A protein surface crowded with lysine and arginine is awkward to bind: its long, mobile side chains are well solvated, and a partner has to compensate for the water it displaces. The helical site considered here, on the dual-action ribosomal maturation protein DarP from Gammaproteobacteria, mixes such residues with a few acidic and hydrophobic ones. The binder is a 64-residue helical miniprotein.

Target sequence: MNEREYAVRPNKTQIKREIKVLNELGQELIKMPESALKKVPLSDAMRQAVKDGKRFQRGALQRQLRRIATLMQEEDVEAIQLELARQKQPSKQQTAELHQLEQWRDRLIAGDEGLLTDLIDQFPVIDRQHIRQLVRNAANEQKRNKPPKSARLLFKYLAEIKRPTLAPDGLETDPTSEDADNHSSE

Starting binder: GKEEVEALIAYMEERYGDSPRFQGLKSNYEEDLEAAGSPEEAEKVYDRYYEYFDVILDELEAAQ

Predicted structure:
């Protein structure tokens, strides 16, 4: 039970790992845009040191990185790491939302009329004739192995209509459809 | 295809390299591309991310 008290003293390998983490954190801070950096909980001394490091090159930058790593020992490193993780979370969320739009597009092209009805009900801005034409043209492109021009347009349209709103609620099949033939197929 | 998505990434890097939205998407692209185990899987990654970057570009430009 008592040997852990002496194991708390860092050995050379553990000290090297902790210093590496602090150095990597300082390098990340220097690369951050000013608007993102403002939100990171840094002391005044650290904030100035990072700002100076953004202007330095070569040997001056290396000295500044060492100074930043030293200052980091007195910072709330856990709070800094939590804010950096928080800033990265919207990117993962963003990609998940784009993946959902991809799934909507693929379902619409596959003929999911219930999804189409739900989207039209949830997003009044949707032009019914326009979205049906995009879906039909995209399905024809896929069937004929054409470049996916209309599928890309459909994806962008879905992104445009969803941007201010959340995902749709339940779905119903809409048996009524006014399709335009794909006259531009080649 | 690879050429079109890489050209779009280069264009966005020049104009929006400081955007966390762009850099985060670029990181996800690189992860998925590295995980692709075949040329066929990589082609799907290129096509998927072309659309993702194109949407994000439109949104970044609209915010200016």
């Amino acid at each position: 039970m008592n040997e852990r008290e002496y194991a708390v003293r860092p050995n050379k390998t553990q000290i090297k790992r902790e210093i590496k983490v602090l150095n990597e954190l300082g390098q990340e801070l220097i690369k951050m845009p000013e608007s993102a950096l403002k939100k990171v909980p840094l002391s005044d001394a650290m904030r100035q040191a990072v700002k100076d490091g953004k202007r330095f090159q070569r040997g001056a930058l290396q000295r500044q990185l060492r100074r930043i790593a030293t200052l980091m020992q007195e910072e709330d490193v856990e709070a800094i790491q939590l804010e950096l993780a928080r800033q990265k979370q919207p990117s993962k969320q963003q990609t998940a939302e784009l993946h959902q739009l991809e799934q909507w597009r693929d379902r619409l092209i596959a003929g999911d009329e219930g999804l189409l009805t739900d989207l039209i009900d949830q997003f009044p801005v949707i032009d019914r004739q326009h979205i049906r034409q995009l879906v039909r043209n995209a399905a024809n492109e896929q069937k004929r192995n054409k470049p996916p021009k209309s599928a890309r347009l459909l994806f962008k349209y879905l992104a445009e209509i969803k941007r201010p709103t959340l995902a749709p609620d339940g779905l119903e099949t809409d048996p009524t459809s006014e399709d335009a033939d794909n006259h531009s197929s080649e | 295809g690879k050429e079109e998505v890489e050209a779009l990434i280069a264009y966005m890097e020049e104009r929006y390299g400081d955007s966390p939205r762009f850099q985060g998407l670029k990181s996800n692209y690189e992860e998925d591309l590295e995980a692709a185990g075949s040329p066929e899987e990589a082609e799907k990654v290129y096509d998927r991310y072309y659309e993702y970057f194109d949407v994000i570009l439109d949104e970044l430009e609209a915010a200016q």

All structures and outcomes described here are computed predictions about the interface, not measurements. Each design is built on and compared with the reference, meaning the best design so far. Mutations always refer to the binder.

The first design is Glu4→Phe + Leu25→Gln + Asp58→Ala. Glu4 and Asp58 form salt bridges with target Arg152 and Lys156, while Leu25 lies loosely against target Ser91, Gln94, Thr95 and Leu98. The change is predicted to destabilize the complex greatly. Gln25 packs against Gln94 and hydrogen-bonds to Thr95, but both salt bridges disappear and binder Ile56 leaves Leu98. The polar gain probably cannot offset these combined losses.

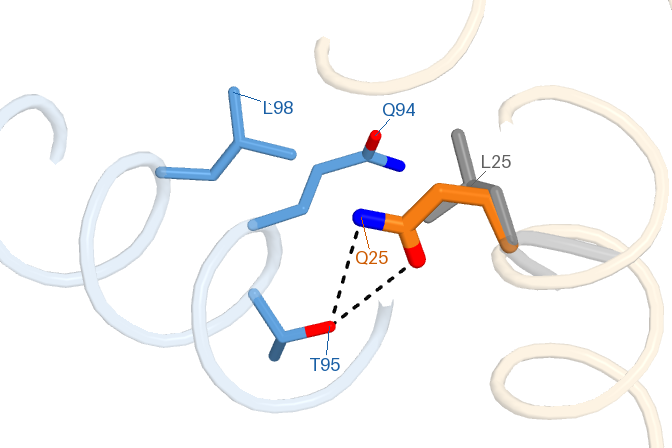
Leu25→Gln near target Gln94, Thr95 and Leu98, with the old binder laid onto the new pose, the old side chain gray, the new one orange and target residues blue. Here and below, any dashes link polar atoms that lie close in one sampled model; some don't hold up in repeat predictions, and the text doesn't count them.

Arg48→Tyr + Tyr52→His + Glu59→Tyr alters helix 3. Arg48 pairs with target Glu102, Tyr52 hydrogen-bonds to that same glutamate while resting on target Leu98 and Phe155, and Glu59 lies against target Arg163. This design ranks far worse. No reliable binding mode emerges, possibly because both partners of Glu102 change at once.

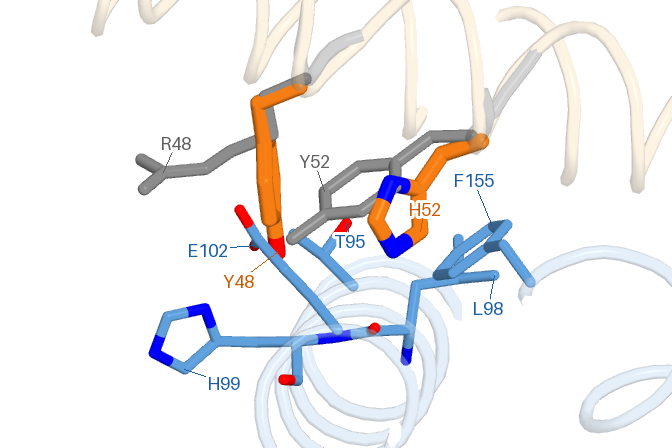
Tyr52→His and Arg48→Tyr, laid onto the earlier pose, near target Leu98, His99, Glu102 and Phe155.

In Gly24→Arg + Tyr52→Leu, the same tyrosine is replaced along with a helix 2 glycine whose backbone hydrogen-bonds to target Ser91. Binding is predicted to weaken sharply. The binder's placement is again uncertain. Leucine has neither ring nor hydroxyl, and arginine adds bulk and positive charge near a basic surface, so either could be responsible.

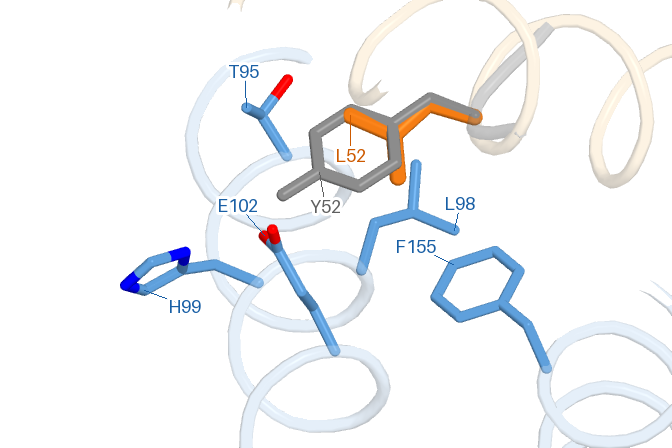
Tyr52→Leu, laid onto the earlier pose, near target Leu98, Glu102 and Phe155.

Glu4→Ile + Glu31→Ser + Arg48→Met replaces residues that form salt bridges with target Arg152, Lys92 and Glu102, respectively. The result ranks far below the reference. The model cannot place it with confidence, which suggests that these charges collectively help orient the binder.

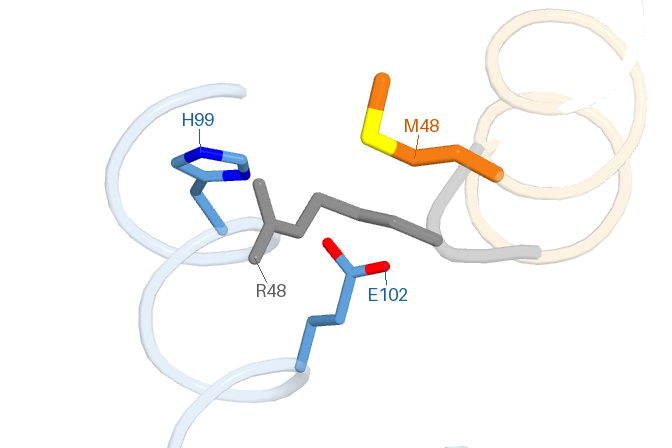
Arg48→Met beside target His99 and Glu102.

Next comes Asp18→Glu + Arg48→Thr + Glu51→Arg. Asp18, in a loop, grazes target Pro33; Arg48 pairs with target Glu102; and Glu51 pairs with target Arg105 while lying against Arg152 and Phe155. The design ranks worse. The binder adopts a different pose in which none of the new residues makes a lasting contact. An arginine at 51 would likely be repelled by the target arginines in the original arrangement.

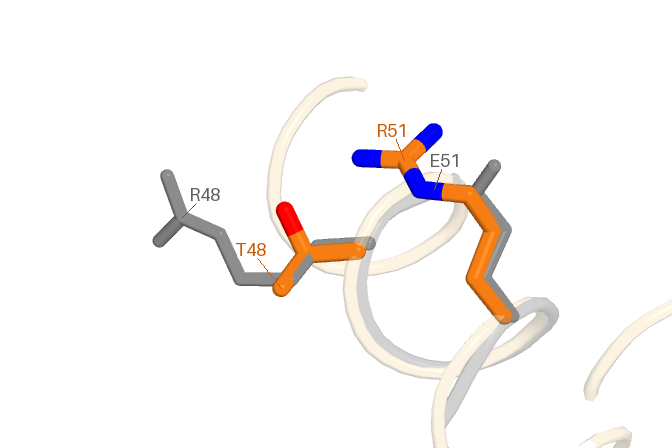
Glu51→Arg and Arg48→Thr, with the old binder laid onto the new pose and no target residue close enough to draw.

Gly24→Leu + Ile56→Asp + Asp58→Gln changes the glycine beside target Ser91, an isoleucine packed against target Gln94 and Leu98, and an acid paired with target Lys156. These mutations are predicted to weaken binding. Leu24 finds target Gln87 and Ser91, but Asp56 and Gln58 make only glancing contact, and binder Arg21 loses its hydrogen bonds to Gln94. Aspartate is probably a poor neighbor for the nonpolar Leu98.

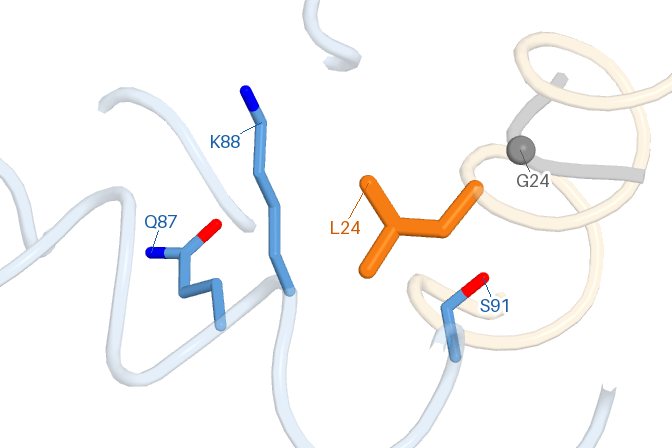
Gly24→Leu near target Gln87, Lys88 and Ser91.

With Glu4→Gln + Asp47→Met + Asp54→Ala, several acids become neutral. Glu4 pairs with target Arg152, Asp47 skims it, and Asp54 pairs with target Lys156. The prediction is a less stable complex. None of the replacements keeps in steady touch with the target, so lost attraction is a plausible cause, though no single position can be blamed.

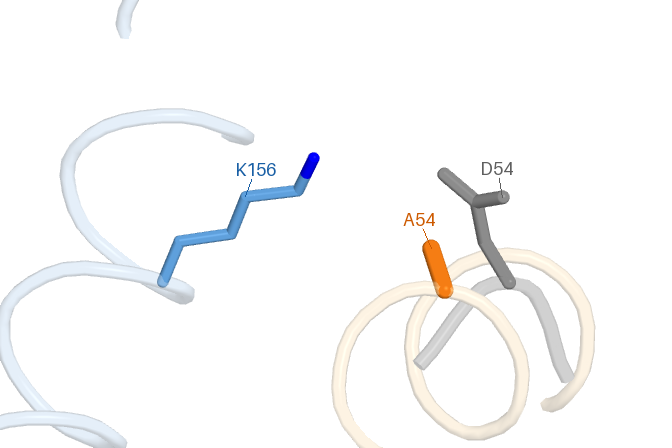
Asp54→Ala beside target Lys156.

Arg21→Lys + Gln23→Trp + Tyr49→Trp involves an arginine hydrogen-bonded to target Gln94, a glutamine with no persistent contact, and a tyrosine that just reaches target Thr95. The combination is predicted to strengthen binding and becomes the reference. Trp23 packs against target Lys31, Met32 and Pro33, and Trp49 against Thr95. Lys21 gives up the hydrogen bonds, but binder Glu59 gains one to Gln94, and binder Asn28 gains one to the target Ser91 backbone. The broad indole rings probably help by burying more surface.

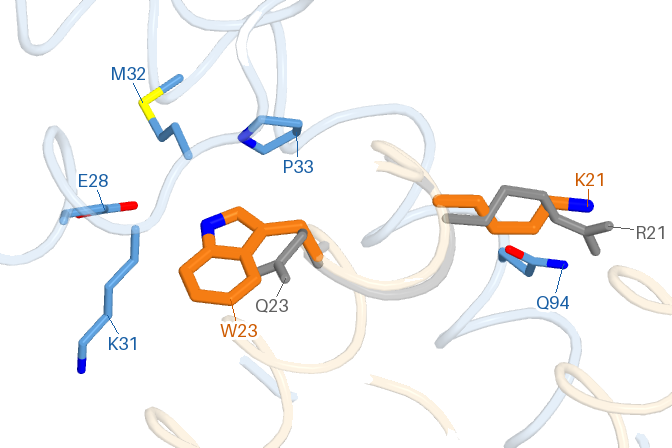
Gln23→Trp and Arg21→Lys near target Lys31, Met32, Pro33 and Gln94, with the old binder laid onto the new pose.

On this background, Glu31→Tyr + Tyr52→Thr + Asp58→Gln replaces a glutamate loosely touching target Lys88 and Lys92, the tyrosine on target Leu98, Phe155 and Glu102, and a partner of target Lys156. It ranks much worse. The binder shifts, putting Tyr31 against target Gln129 and Thr52 against target Pro124. Threonine may be too small to anchor the original pose.

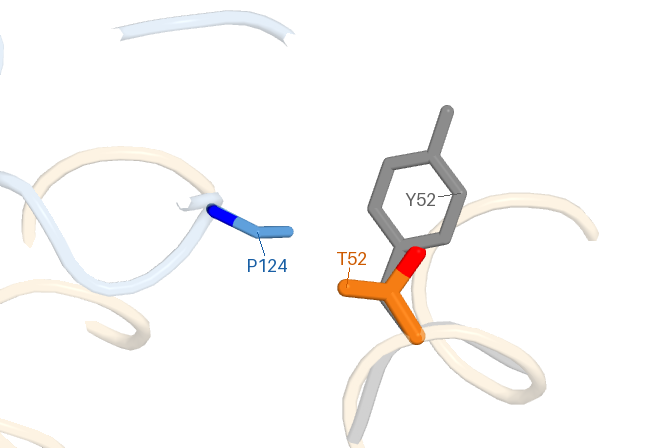
Tyr52→Thr beside target Pro124, with the old binder laid onto the new pose.

Ser27→Asp + Tyr52→Met changes that tyrosine together with a serine hydrogen-bonded to target Lys88. A large destabilization is predicted. Met52 packs against target Leu98 and His99 but loses Phe155 and the hydrogen bond to Glu102. Asp27 pairs with target Lys31, yet sits close to the like-charged target Glu28. Hydrophobicity alone seems insufficient at 52, although that repulsion may contribute.

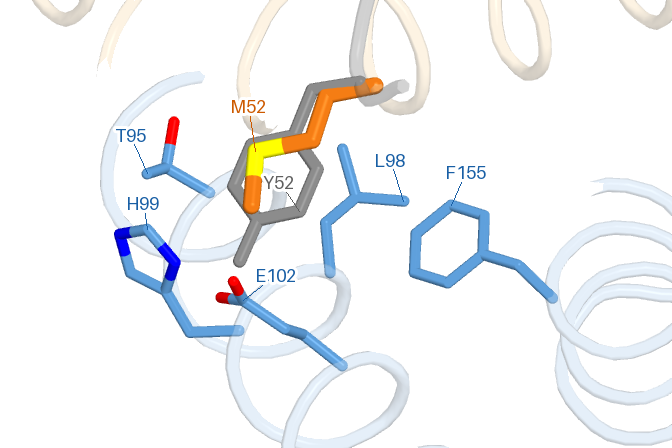
Tyr52→Met near target Leu98, His99, Glu102 and Phe155.

Glu34→Ala + Asp47→Asn affects a binder glutamate with no regular target contact and an aspartate at the fringe of target Arg152. The pair is predicted to stabilize the complex and is carried forward in the new reference. Neither new residue touches the target consistently, so the contacts do not explain the gain.

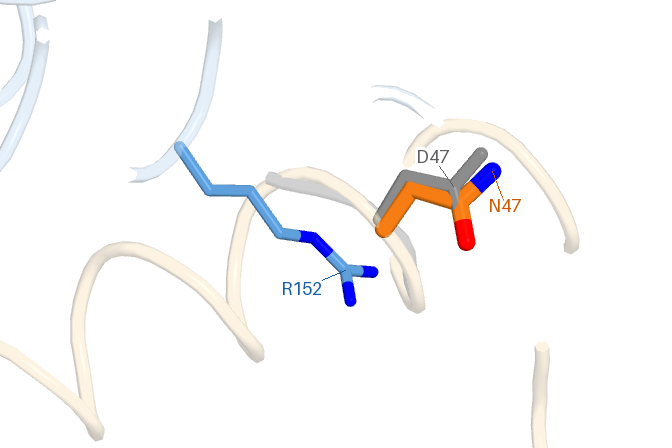
Asp47→Asn near target Arg152.

In Trp23→Arg + Glu30→Leu + Asp54→Glu, the tryptophan being replaced now lies against target Met32, Pro33, Gln87 and Lys88, while Glu30 and Asp54 pair with target Lys31 and Lys156. Predicted binding is much weaker. No dependable pose is found. Trading an aromatic ring for a cation near lysines, while removing a neighboring acid, may undo the grip of helix 2.

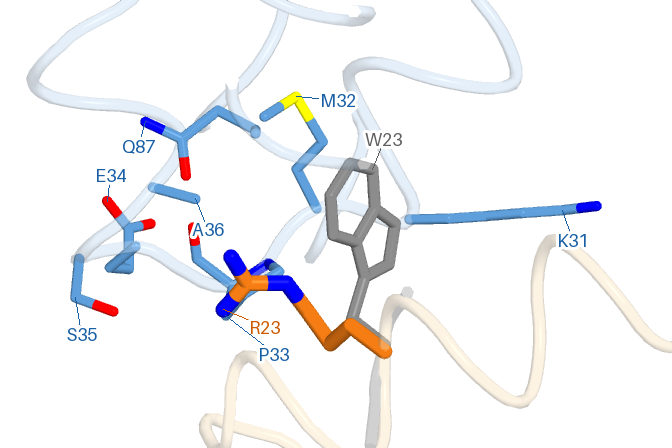
Trp23→Arg, laid onto the earlier pose, near target Lys31, Met32, Pro33 and Gln87.

Glu4→Phe + Asp54→Ala + Glu59→Ser replaces salt-bridge partners of target Arg152 and Lys156, plus the glutamate touching target Gln94 and Arg163. The ranking is essentially unchanged, and the reference stays. Phe4 and Ala54 lose contact, Ser59 still meets Arg163, and binder Lys21 settles against target Ser91. These salt bridges appear dispensable in this background, which cautions against blaming earlier setbacks on Glu4 or Asp54 alone.

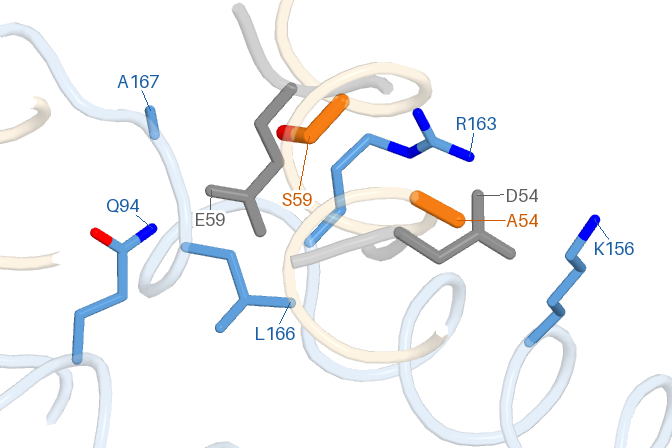
Glu59→Ser and Asp54→Ala near target Gln94, Lys156 and Arg163.

Asn28→Asp + Trp49→Tyr alters an asparagine hydrogen-bonded to target Ser91, Lys92 and Thr95, and the tryptophan resting on Thr95. This design ranks worse. Asp28 forms a salt bridge with Lys92 and still makes hydrogen bonds, but Tyr49 hardly reaches Thr95, and binder Trp23 and Ser27 lose target Lys88. The new charge pair apparently does not repay the looser fit.

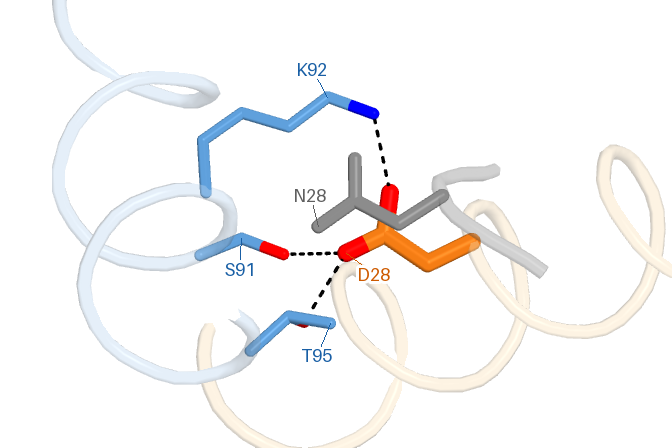
Asn28→Asp beside target Ser91, Lys92 and Thr95.

Asp18→Lys + Tyr50→Val changes a loop residue brushing target Pro33, Glu34 and Ser35, and a tyrosine lying against target Arg152. Predicted stability stays about level, so the reference is kept. Both new side chains make only light contact, while binder Pro20 gains packing on target Pro33 and binder Tyr52 a hydrogen bond to the target His99 backbone. Both mutated positions seem tolerant, though these gains could mask a cost.

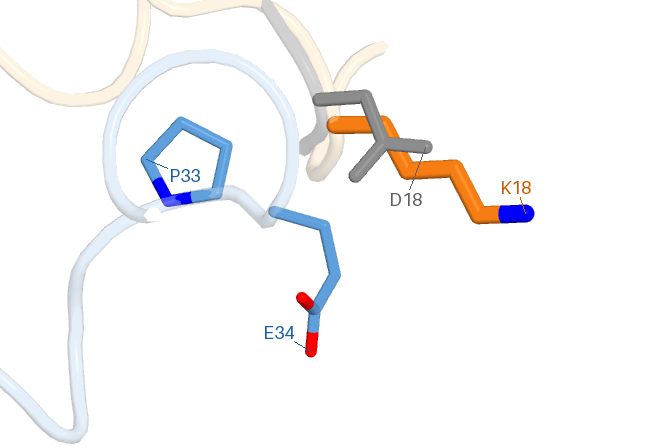
Asp18→Lys near target Pro33 and Glu34.

Glu51→Gln + Ile56→Leu makes chemically conservative changes to the partner of target Arg105 and the residue packed against target Gln94 and Leu98. It is predicted to weaken binding greatly. Gln51 keeps its packing but offers Arg105 only a hydrogen bond, and Leu56 loses Leu98. Binder Trp23 also slips off target Gln87 and Lys88. Charge at 51, branching at 56, or both probably help seat the binder.

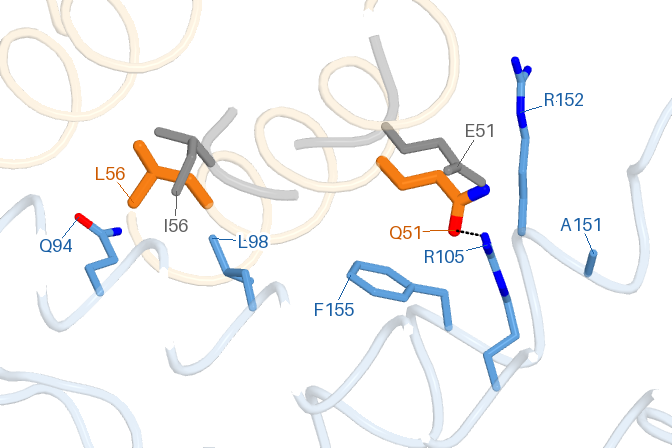
Glu51→Gln and Ile56→Leu near target Gln94, Leu98, Arg105, Arg152 and Phe155.

The best design overall carries Arg21→Lys + Gln23→Trp + Glu34→Ala + Asp47→Asn + Tyr49→Trp. It ranks far better than the start, and its interface is predicted with confidence.

Final binder: GKEEVEALIAYMEERYGDSPKFWGLKSNYEEDLAAAGSPEEAEKVYNRWYEYFDVILDELEAAQ

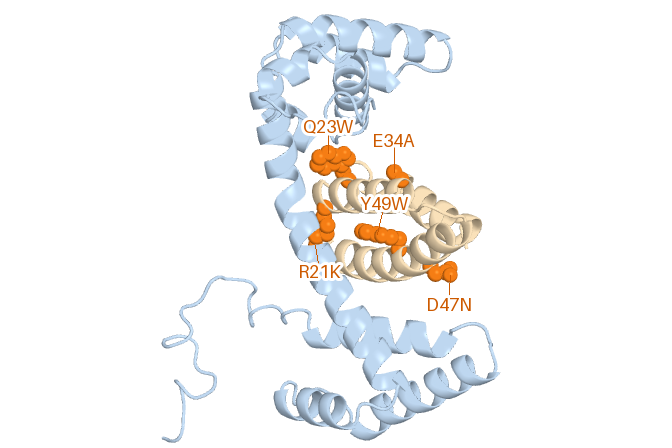
The final complex, with the target pale blue, the binder pale orange and side chains that differ from the start as orange spheres.

The predictions favor a compact nonpolar center ringed by matched charges, although no mutation was tested alone. On binder helix 3, Tyr52 covers target Leu98 and Phe155 and hydrogen-bonds to Glu102; every design replacing it ranks far worse. Beside it, the branched Val55 (never varied) and Ile56 complete the packing on Leu98. A cation at binder position 48 suits target Glu102, and acids at 51 and 58 suit target Arg105 and Lys156.

The predictions also favor large aromatics at binder positions 23, against target Met32 and Pro33, and 49, against target Thr95, with neutral hydrogen-bonding residues at 27 and 28 and acids at 30 and 31 facing target lysines. Binder positions 4, 18, 50, 54 and 59 look more forgiving. They argue against shrinking Tyr52, reshaping Ile56, neutralizing or reversing the charges at 48, 51 and 58, and adding a salt bridge at the expense of packing or next to a like charge.